Fitting a nanobody to a NifU C-terminal domain

How does a binder cover a patch of exposed hydrocarbon that is bordered by charged and polar groups? That is the problem posed by this site on a NIF system FeS cluster assembly NifU C-terminal domain-containing protein from the Parcubacteria group. The binder is a nanobody of 120 residues.

Target sequence: MQKNKSTNKNIIDQIKKEIDKLRPFIQEDGGDVEFVSFDKKTGTVEVELMGHCVGCPLSTITLKQGLEKNLQQAVPEVKEVIAI

Starting nanobody: QLQLVESGGGLVQPGGSLRLSCEASGFPFIISIMGWYRQAPGKQRELVAYILTNGEADYADSVKGRFTISRDNAKNTVYLQMNSLRPEDTAIYYCAKLRLFIPEDEADYWGKGTPVTVSS

Predicted complex (target, then binder):
Amino acid sequence: MQKNKSTNKNIIDQIKKEIDKLRPFIQEDGGDVEFVSFDKKTGTVEVELMGHCVGCPLSTITLKQGLEKNLQQAVPEVKEVIAI
Amino acid sequence: QLQLVESGGGLVQPGGSLRLSCEASGFPFIISIMGWYRQAPGKQRELVAYILTNGEADYADSVKGRFTISRDNAKNTVYLQMNSLRPEDTAIYYCAKLRLFIPEDEADYWGKGTPVTVSS
């Protein structure tokens, strides 16, 4: 079902769907990602990354940046992704 | 159905250049660290370069200044521009998807490879 006007619930549902598409691949590599929140005023998606370790700064940076680019392309309301 | 298909290898004279390409499918390229490995006859496979989603890259000391890795996220493609080639660069070159959650430089998956021979 397509809507001409996005609501916060519809945007969050789209974000969750896009994250869910990526989760199997992240889980296969020993991690996971979970949606936390979306602030429509700033366009900021908050996610929790799991499975990262003290020695894995590249994986955290790459996954955050990759999630951000993927979400920005699929959900125009998304401006950035932050990890907690 | 993860696939990495390398191309662009061949025979080249010392000092020459080659551009390798790798088309990727079956995984979310945009969240993946991509890289190139090579294996010379009688040697262990070694990491040549890797590239993050945003284009940040790092290189083995032996190729710094001569090789450039790049990626096109819209085409799911990784490139390796190899300049000032030397006979010691002779190897089979493998495109690789690197593991996200392991700090060691171990490839998660790599292709069949494309042979590069540098000889006069």

Every structure and outcome here reflects a computed view of the interface, not a laboratory measurement. Numbering runs sequentially along each chain rather than by an antibody scheme. All mutations are in the binder, and each mutant is built from and compared with the parent, the best design so far.

1. I102S replaces a CDR3 isoleucine that only grazes the target's Cys56. With this change, predicted affinity holds steady, and the parent stays. Ser102 makes no lasting contact, which suggests that the isoleucine contributes little.

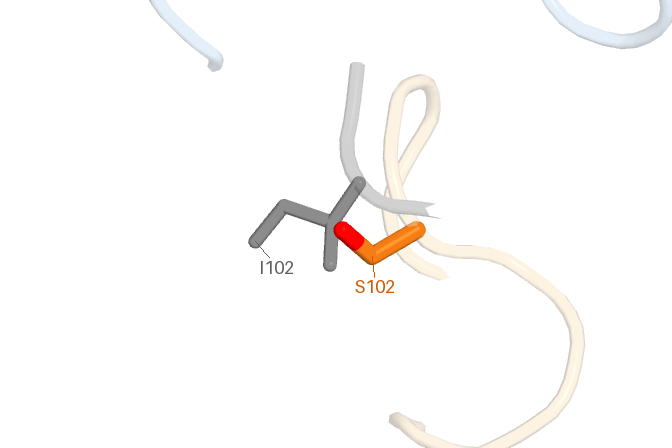
I102S, with the old side chain gray and the new one orange; target residues, blue in close-ups, are too distant to be drawn here. Dashes in these pictures mark polar contacts in a single prediction; the text counts only contacts that most of the models share.

2. N54L removes a CDR2 asparagine that lies against the target's Gln65 and hydrogen-bonds to it. The mutant is predicted to perform better than the parent and replaces it. Leu54 bonds to Gln65 through its backbone and rests against both Gln65 and Lys69, while binder Thr53 gains a hydrogen bond to the backbone of target Thr62. Long polar side chains have hydrocarbon stems, and these probably suit leucine.

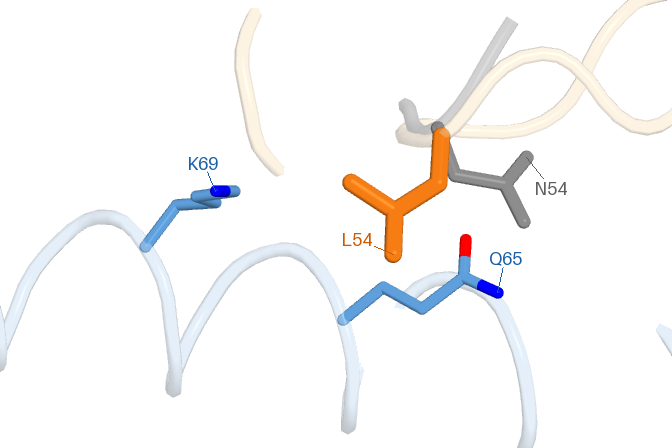
N54L beside target Gln65 and Lys69.

3. Y50W enlarges a CDR2 ring that leans on the target's Leu58. Predicted affinity stays level, and Tyr50 is kept. Tryptophan meets the same leucine, so its extra surface apparently goes unused.

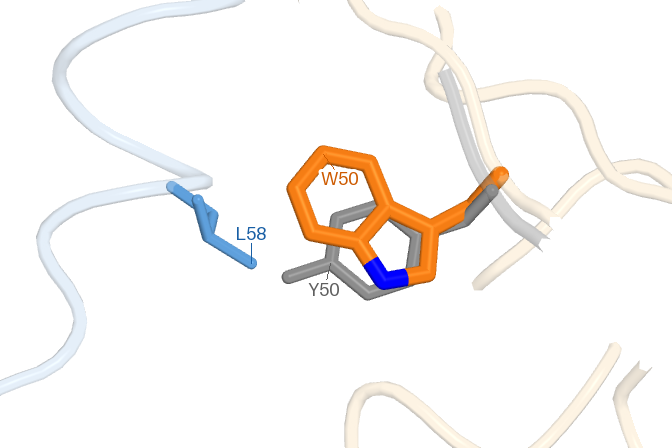
Y50W beside target Leu58.

4. F27I exchanges a CDR1 ring in light contact with the target's Phe25 for a branched chain. Its computed effect is to reduce binding, so it is dropped. Ile27 finds no steady partner, and binder Leu54 loses touch with target Lys69. The ring may supply reach or loop support that isoleucine cannot.

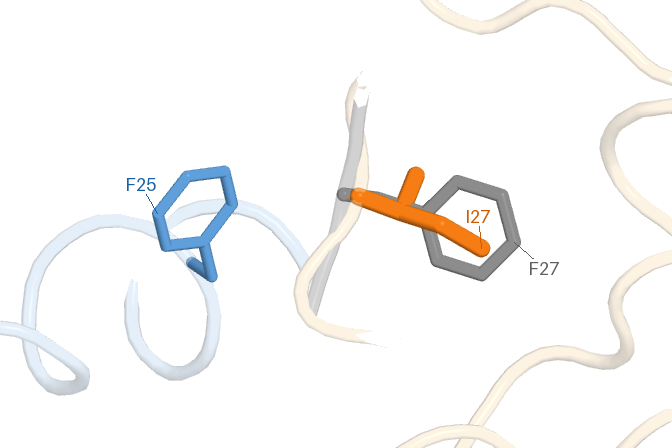
F27I beside target Phe25.

5. L52T puts a small polar residue in place of a CDR2 leucine nestled against the target's Leu58, Ile61 and Thr62. According to the prediction, the mutant binds worse than the parent, which stands. The complex cannot be modelled reliably, so lost hydrophobic cover is only a plausible explanation.

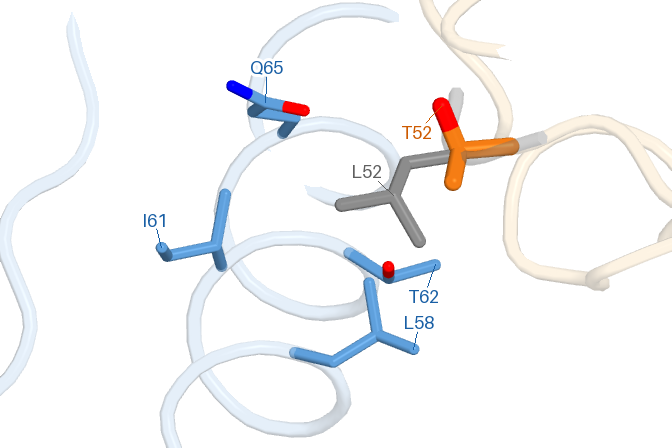
L52T with target Leu58, Ile61, Thr62 and Gln65.

6. D108N neutralizes a CDR3 aspartate lying near the target's Asp29. The prediction classes the mutant as affinity-enhancing, and it becomes the parent. Asn108 hydrogen-bonds to Asp29, and binder Phe27 settles against target Phe25. An amide of almost the same shape probably turns repulsion between like charges into a favorable contact.

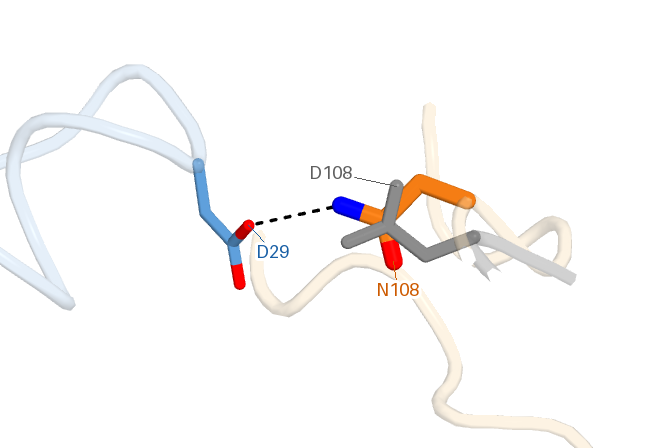
D108N beside target Asp29.

7. L52F/R99S alters the leucine covering target Leu58 and Ile61, along with a CDR3 arginine lying against target Asp29. With these changes, predicted affinity falls sharply, and neither is kept. Phe52 retains only Leu58, and Ser99 scarcely reaches Asp29. Binder Ile33 also leaves Leu58, and binder Glu56 loses its hydrogen bond to target Gln65. An ill-fitting ring, the missing arginine or both could be responsible.

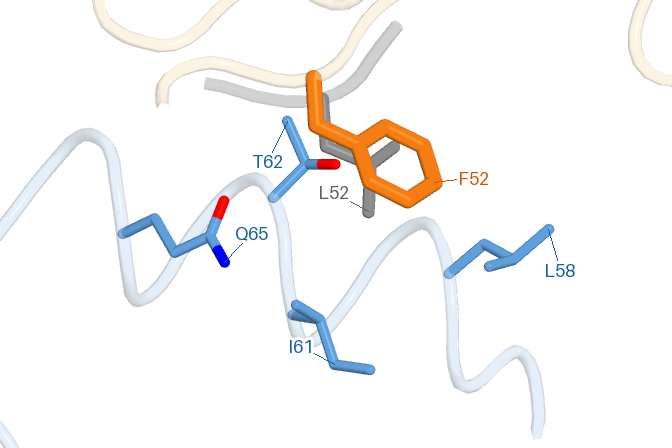
L52F with target Leu58, Ile61, Thr62 and Gln65.

8. I31M/I102Y changes the CDR1 isoleucine seated among target Leu22, Ile26, Leu63 and Gly66, and the CDR3 isoleucine now touching target Cys53. The mutant is predicted to perform far worse than the parent and is set aside. Met31 trades Leu63 for Leu67, while Tyr102 moves to target His52. Flexible methionine may fill the hydrophobic hollow less snugly, but its effect cannot be separated from that of the bulky tyrosine.

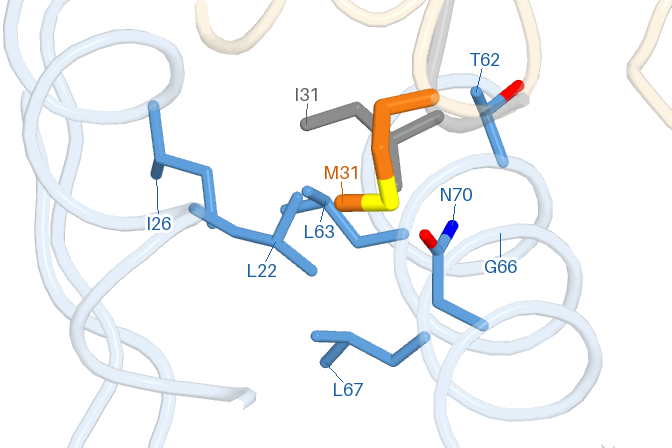
I31M among target Leu22, Ile26, Leu63, Gly66 and Leu67.

9. L52I/D105P shifts the branch point of the side chain on target Leu58 and Ile61, and replaces a CDR3 aspartate that has no stable target contact. Predicted affinity rises greatly, and this mutant becomes the parent. Ile52 keeps the same partners, and Pro105 brushes Leu58. Binder Leu100 gives up a backbone hydrogen bond to target Ser59 and fits against Ser59 and Thr62. These modest shifts do not explain so large a gain; a better fit at 52 or a stiffer, less acidic CDR3 might.

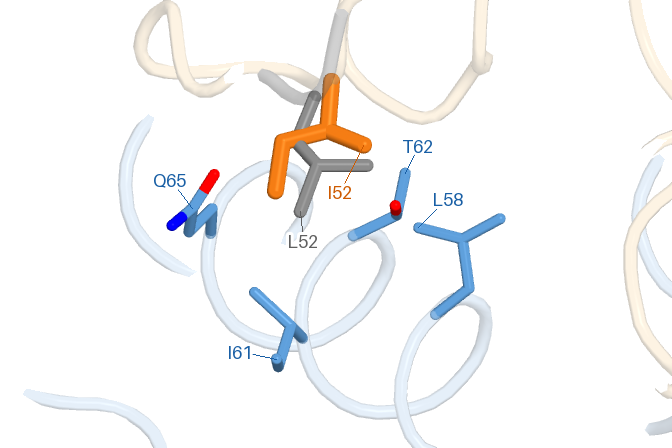
L52I with target Leu58, Ile61, Thr62 and Gln65.

10. P28V/F101T replaces a CDR1 proline resting on target Leu22 and Phe25, and a CDR3 phenylalanine surrounded by target Ile26, Asp29, Gly30, Gly31, Ser59 and Leu63. The computed effect is to reduce binding severely, and the parent stays. Val28 preserves the proline's contacts, whereas Thr101 abandons most of the ring's, instead touching target Cys53 and hydrogen-bonding to the Asp29 backbone. The vacated pocket is the likelier cause, although neither mutation is tested alone.

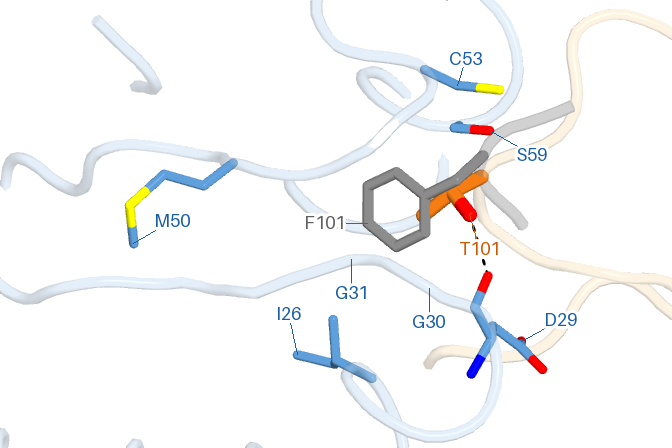
F101T with target Ile26, Asp29, Gly30, Gly31, Cys53 and Ser59.

11. I33V/N108K shortens a CDR1 isoleucine spanning target Leu58 and Thr62, and puts a positive charge in place of the amide bonded to target Asp29. According to the prediction, the mutant binds worse than the parent, so it is dropped. Lys108 forms salt bridges with target Glu28 and Asp29, but binder Arg99 loses its hold on Asp29, and Val33 no longer reaches Leu58. The new charge pairs apparently do not repay these losses.

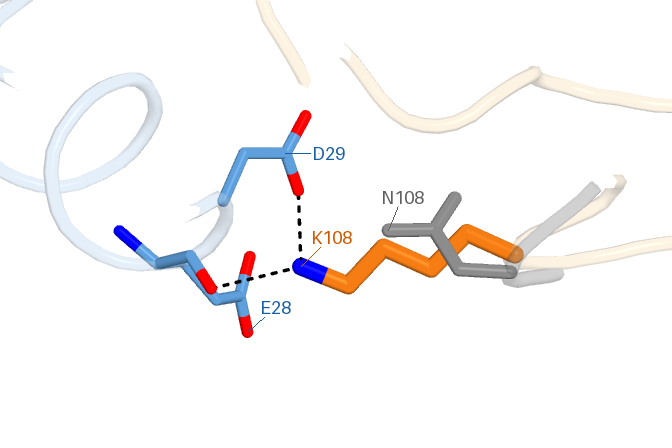
N108K beside target Glu28 and Asp29.

12. I30Q/E56L changes a CDR1 isoleucine lying on target Gly66 and Lys69, and a CDR2 glutamate skimming target Ile61 and Gln65. The prediction classes the mutant as strongly affinity-reducing, and it is discarded. Gln30 hydrogen-bonds to target Gln73 instead, and Leu56 grazes target Leu58, from which binder Ile33 and Ile52 both withdraw. Lost hydrophobic contact probably matters, but either mutation could cause it.

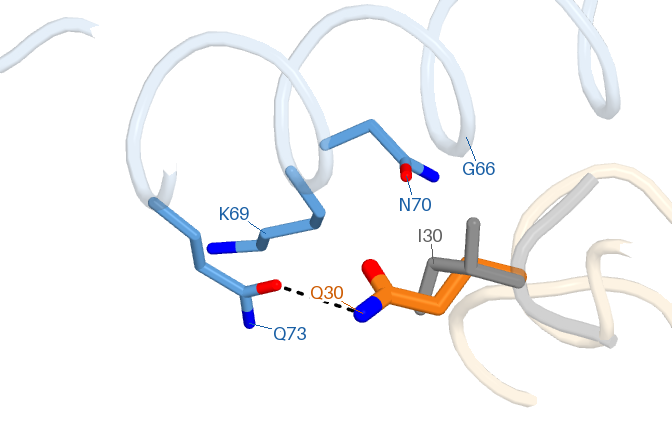
I30Q with target Gly66, Lys69, Asn70 and Gln73.

13. T53Q lengthens a CDR2 residue that hydrogen-bonds to the backbone of target Thr62 and sits against Gln65 and Gly66. With this single change, predicted affinity falls steeply, so Thr53 stays. Gln53 still bonds to Thr62, but binder Ile33 loses that residue, and binder Ile52 loses target Leu58 and Ile61. The longer chain probably props the neighboring side chains away from the helix.

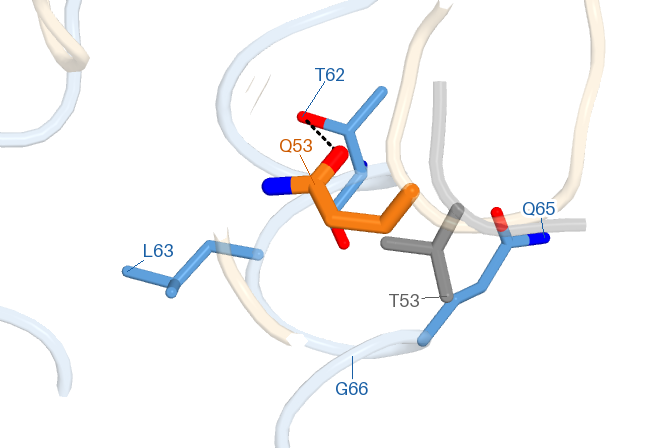
T53Q with target Thr62, Leu63, Gln65 and Gly66.

14. I30Y places an aromatic ring where isoleucine meets target Gly66 and Lys69. The mutant is expected to bind far worse than the parent and is not kept. Tyr30 lies against target Lys69 and Asn70 and hydrogen-bonds to Gln73, but binder Ile52 leaves target Leu58, and binder Thr53 loses its bond to the Thr62 backbone. Making room for the ring seems to unseat CDR2.

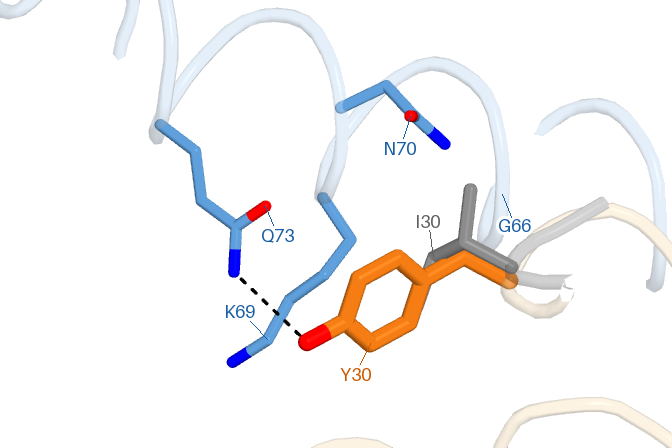
I30Y with target Gly66, Lys69, Asn70 and Gln73.

15. I102L substitutes an isomer for the isoleucine at the fringe of target Cys53, Cys56 and Ser59. Predicted affinity stays level, and the parent is retained. Leucine makes the same faint contacts, consistent with a peripheral position.

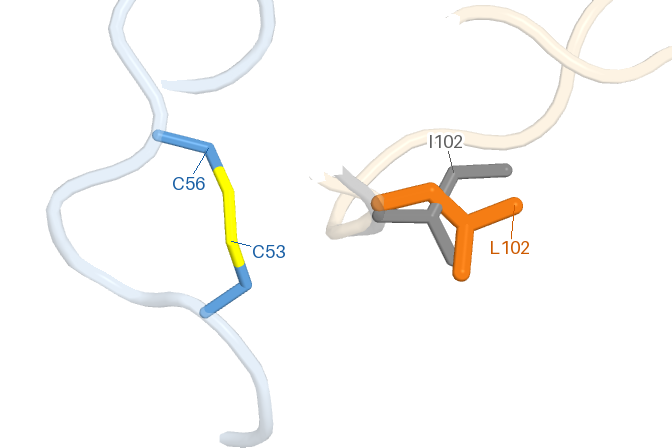
I102L beside target Cys53 and Cys56.

16. I30L makes the same isomeric exchange over target Gly66 and Lys69. It does essentially nothing to computed binding, and Ile30 stays. Leu30 touches Lys69 and Asn70 without costing contacts elsewhere. Since it too leaves Gly66, moderate size and aliphatic character probably matter more here than that particular contact.

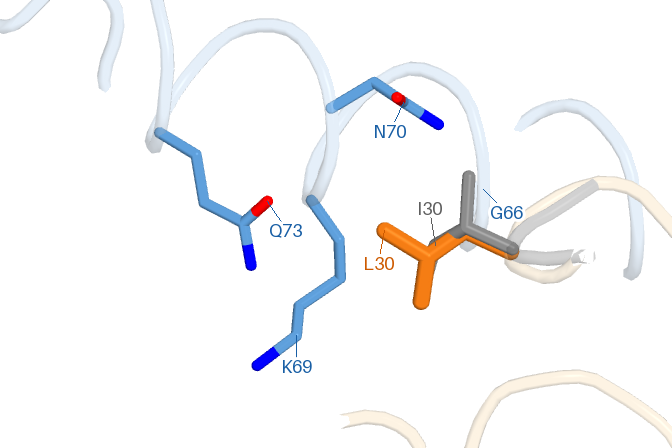
I30L with target Gly66, Lys69, Asn70 and Gln73.

17. Y50L removes the aromatic ring beside target Leu58. According to the prediction, the mutant binds about as well as the parent, which stands. Leu50 maintains the contact, although binder Ile52 slips off Leu58. With tyrosine, tryptophan and leucine comparable, a sizable nonpolar surface appears sufficient.

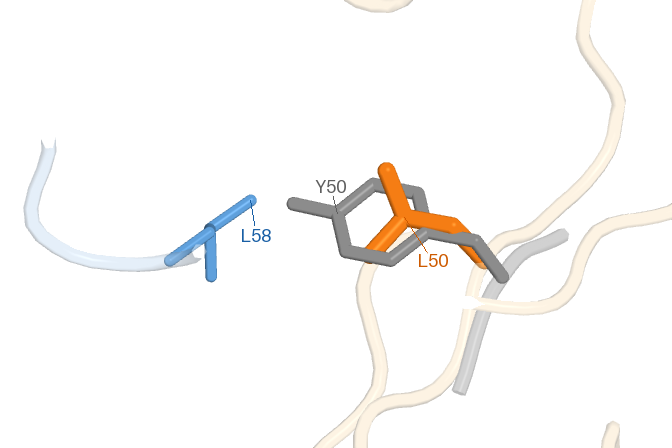
Y50L beside target Leu58.

18. I33V/I102S trims the isoleucine on target Leu58 and Thr62, and the one skirting target Cys53, Cys56 and Ser59. The prediction classes the mutant as affinity-reducing, and it is dropped. Val33 again loses Leu58, while Ser102 stays loosely near the cysteines. Binder Arg99 and Phe101 lose hydrogen bonds to target Asp29 and Ser59, respectively. Because I102S alone is neutral, albeit in an earlier parent, the shorter side chain at 33 is the probable cause.

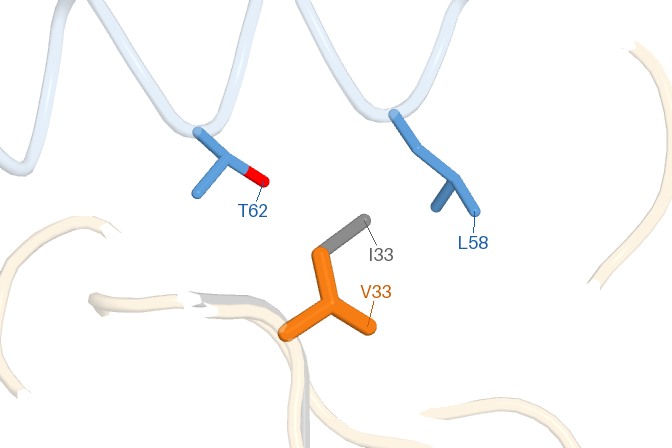
I33V beside target Leu58 and Thr62.

The best design of the series is mutant 9, which carries L52I/N54L/D105P/D108N. It is predicted to bind far better than the starting nanobody, and its interface is modelled with confidence.

Final sequence: QLQLVESGGGLVQPGGSLRLSCEASGFPFIISIMGWYRQAPGKQRELVAYIITLGEADYADSVKGRFTISRDNAKNTVYLQMNSLRPEDTAIYYCAKLRLFIPEPEANYWGKGTPVTVSS

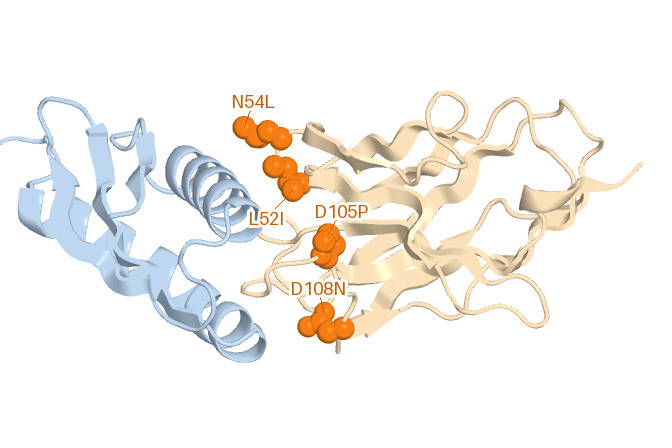
The final complex, with the target pale blue, the binder pale orange and the side chains that differ from the start as orange spheres.

The predictions favor a binder that covers this target's helices with closely fitted hydrophobic side chains. In CDR1, that means a ring at 27 beside target Phe25, a medium aliphatic residue at 30, Ile31 among target Leu22, Ile26 and Leu63, and Ile33 reaching target Leu58. In CDR2, it means a branched hydrocarbon at 52, compact threonine at 53 bonding to the helix backbone, and leucine at 54 along target Gln65 and Lys69. In CDR3, Leu100 and the Phe101 ring fill the space between target Asp29 and Leu63, while Lys97, Arg99 and neutral Asn108 engage Asp29. Ile52 and Pro105 are favored as a pair, their separate shares unknown, and positions 50 and 102 allow some latitude.

The predictions disfavor a negative charge at 108, a long side chain at 53, an aromatic ring at 30, and smaller residues at 27, 52 and probably 33 and 101. They also disfavor gaining a hydrogen bond or salt bridge at the rim at the expense of hydrophobic contact in the center.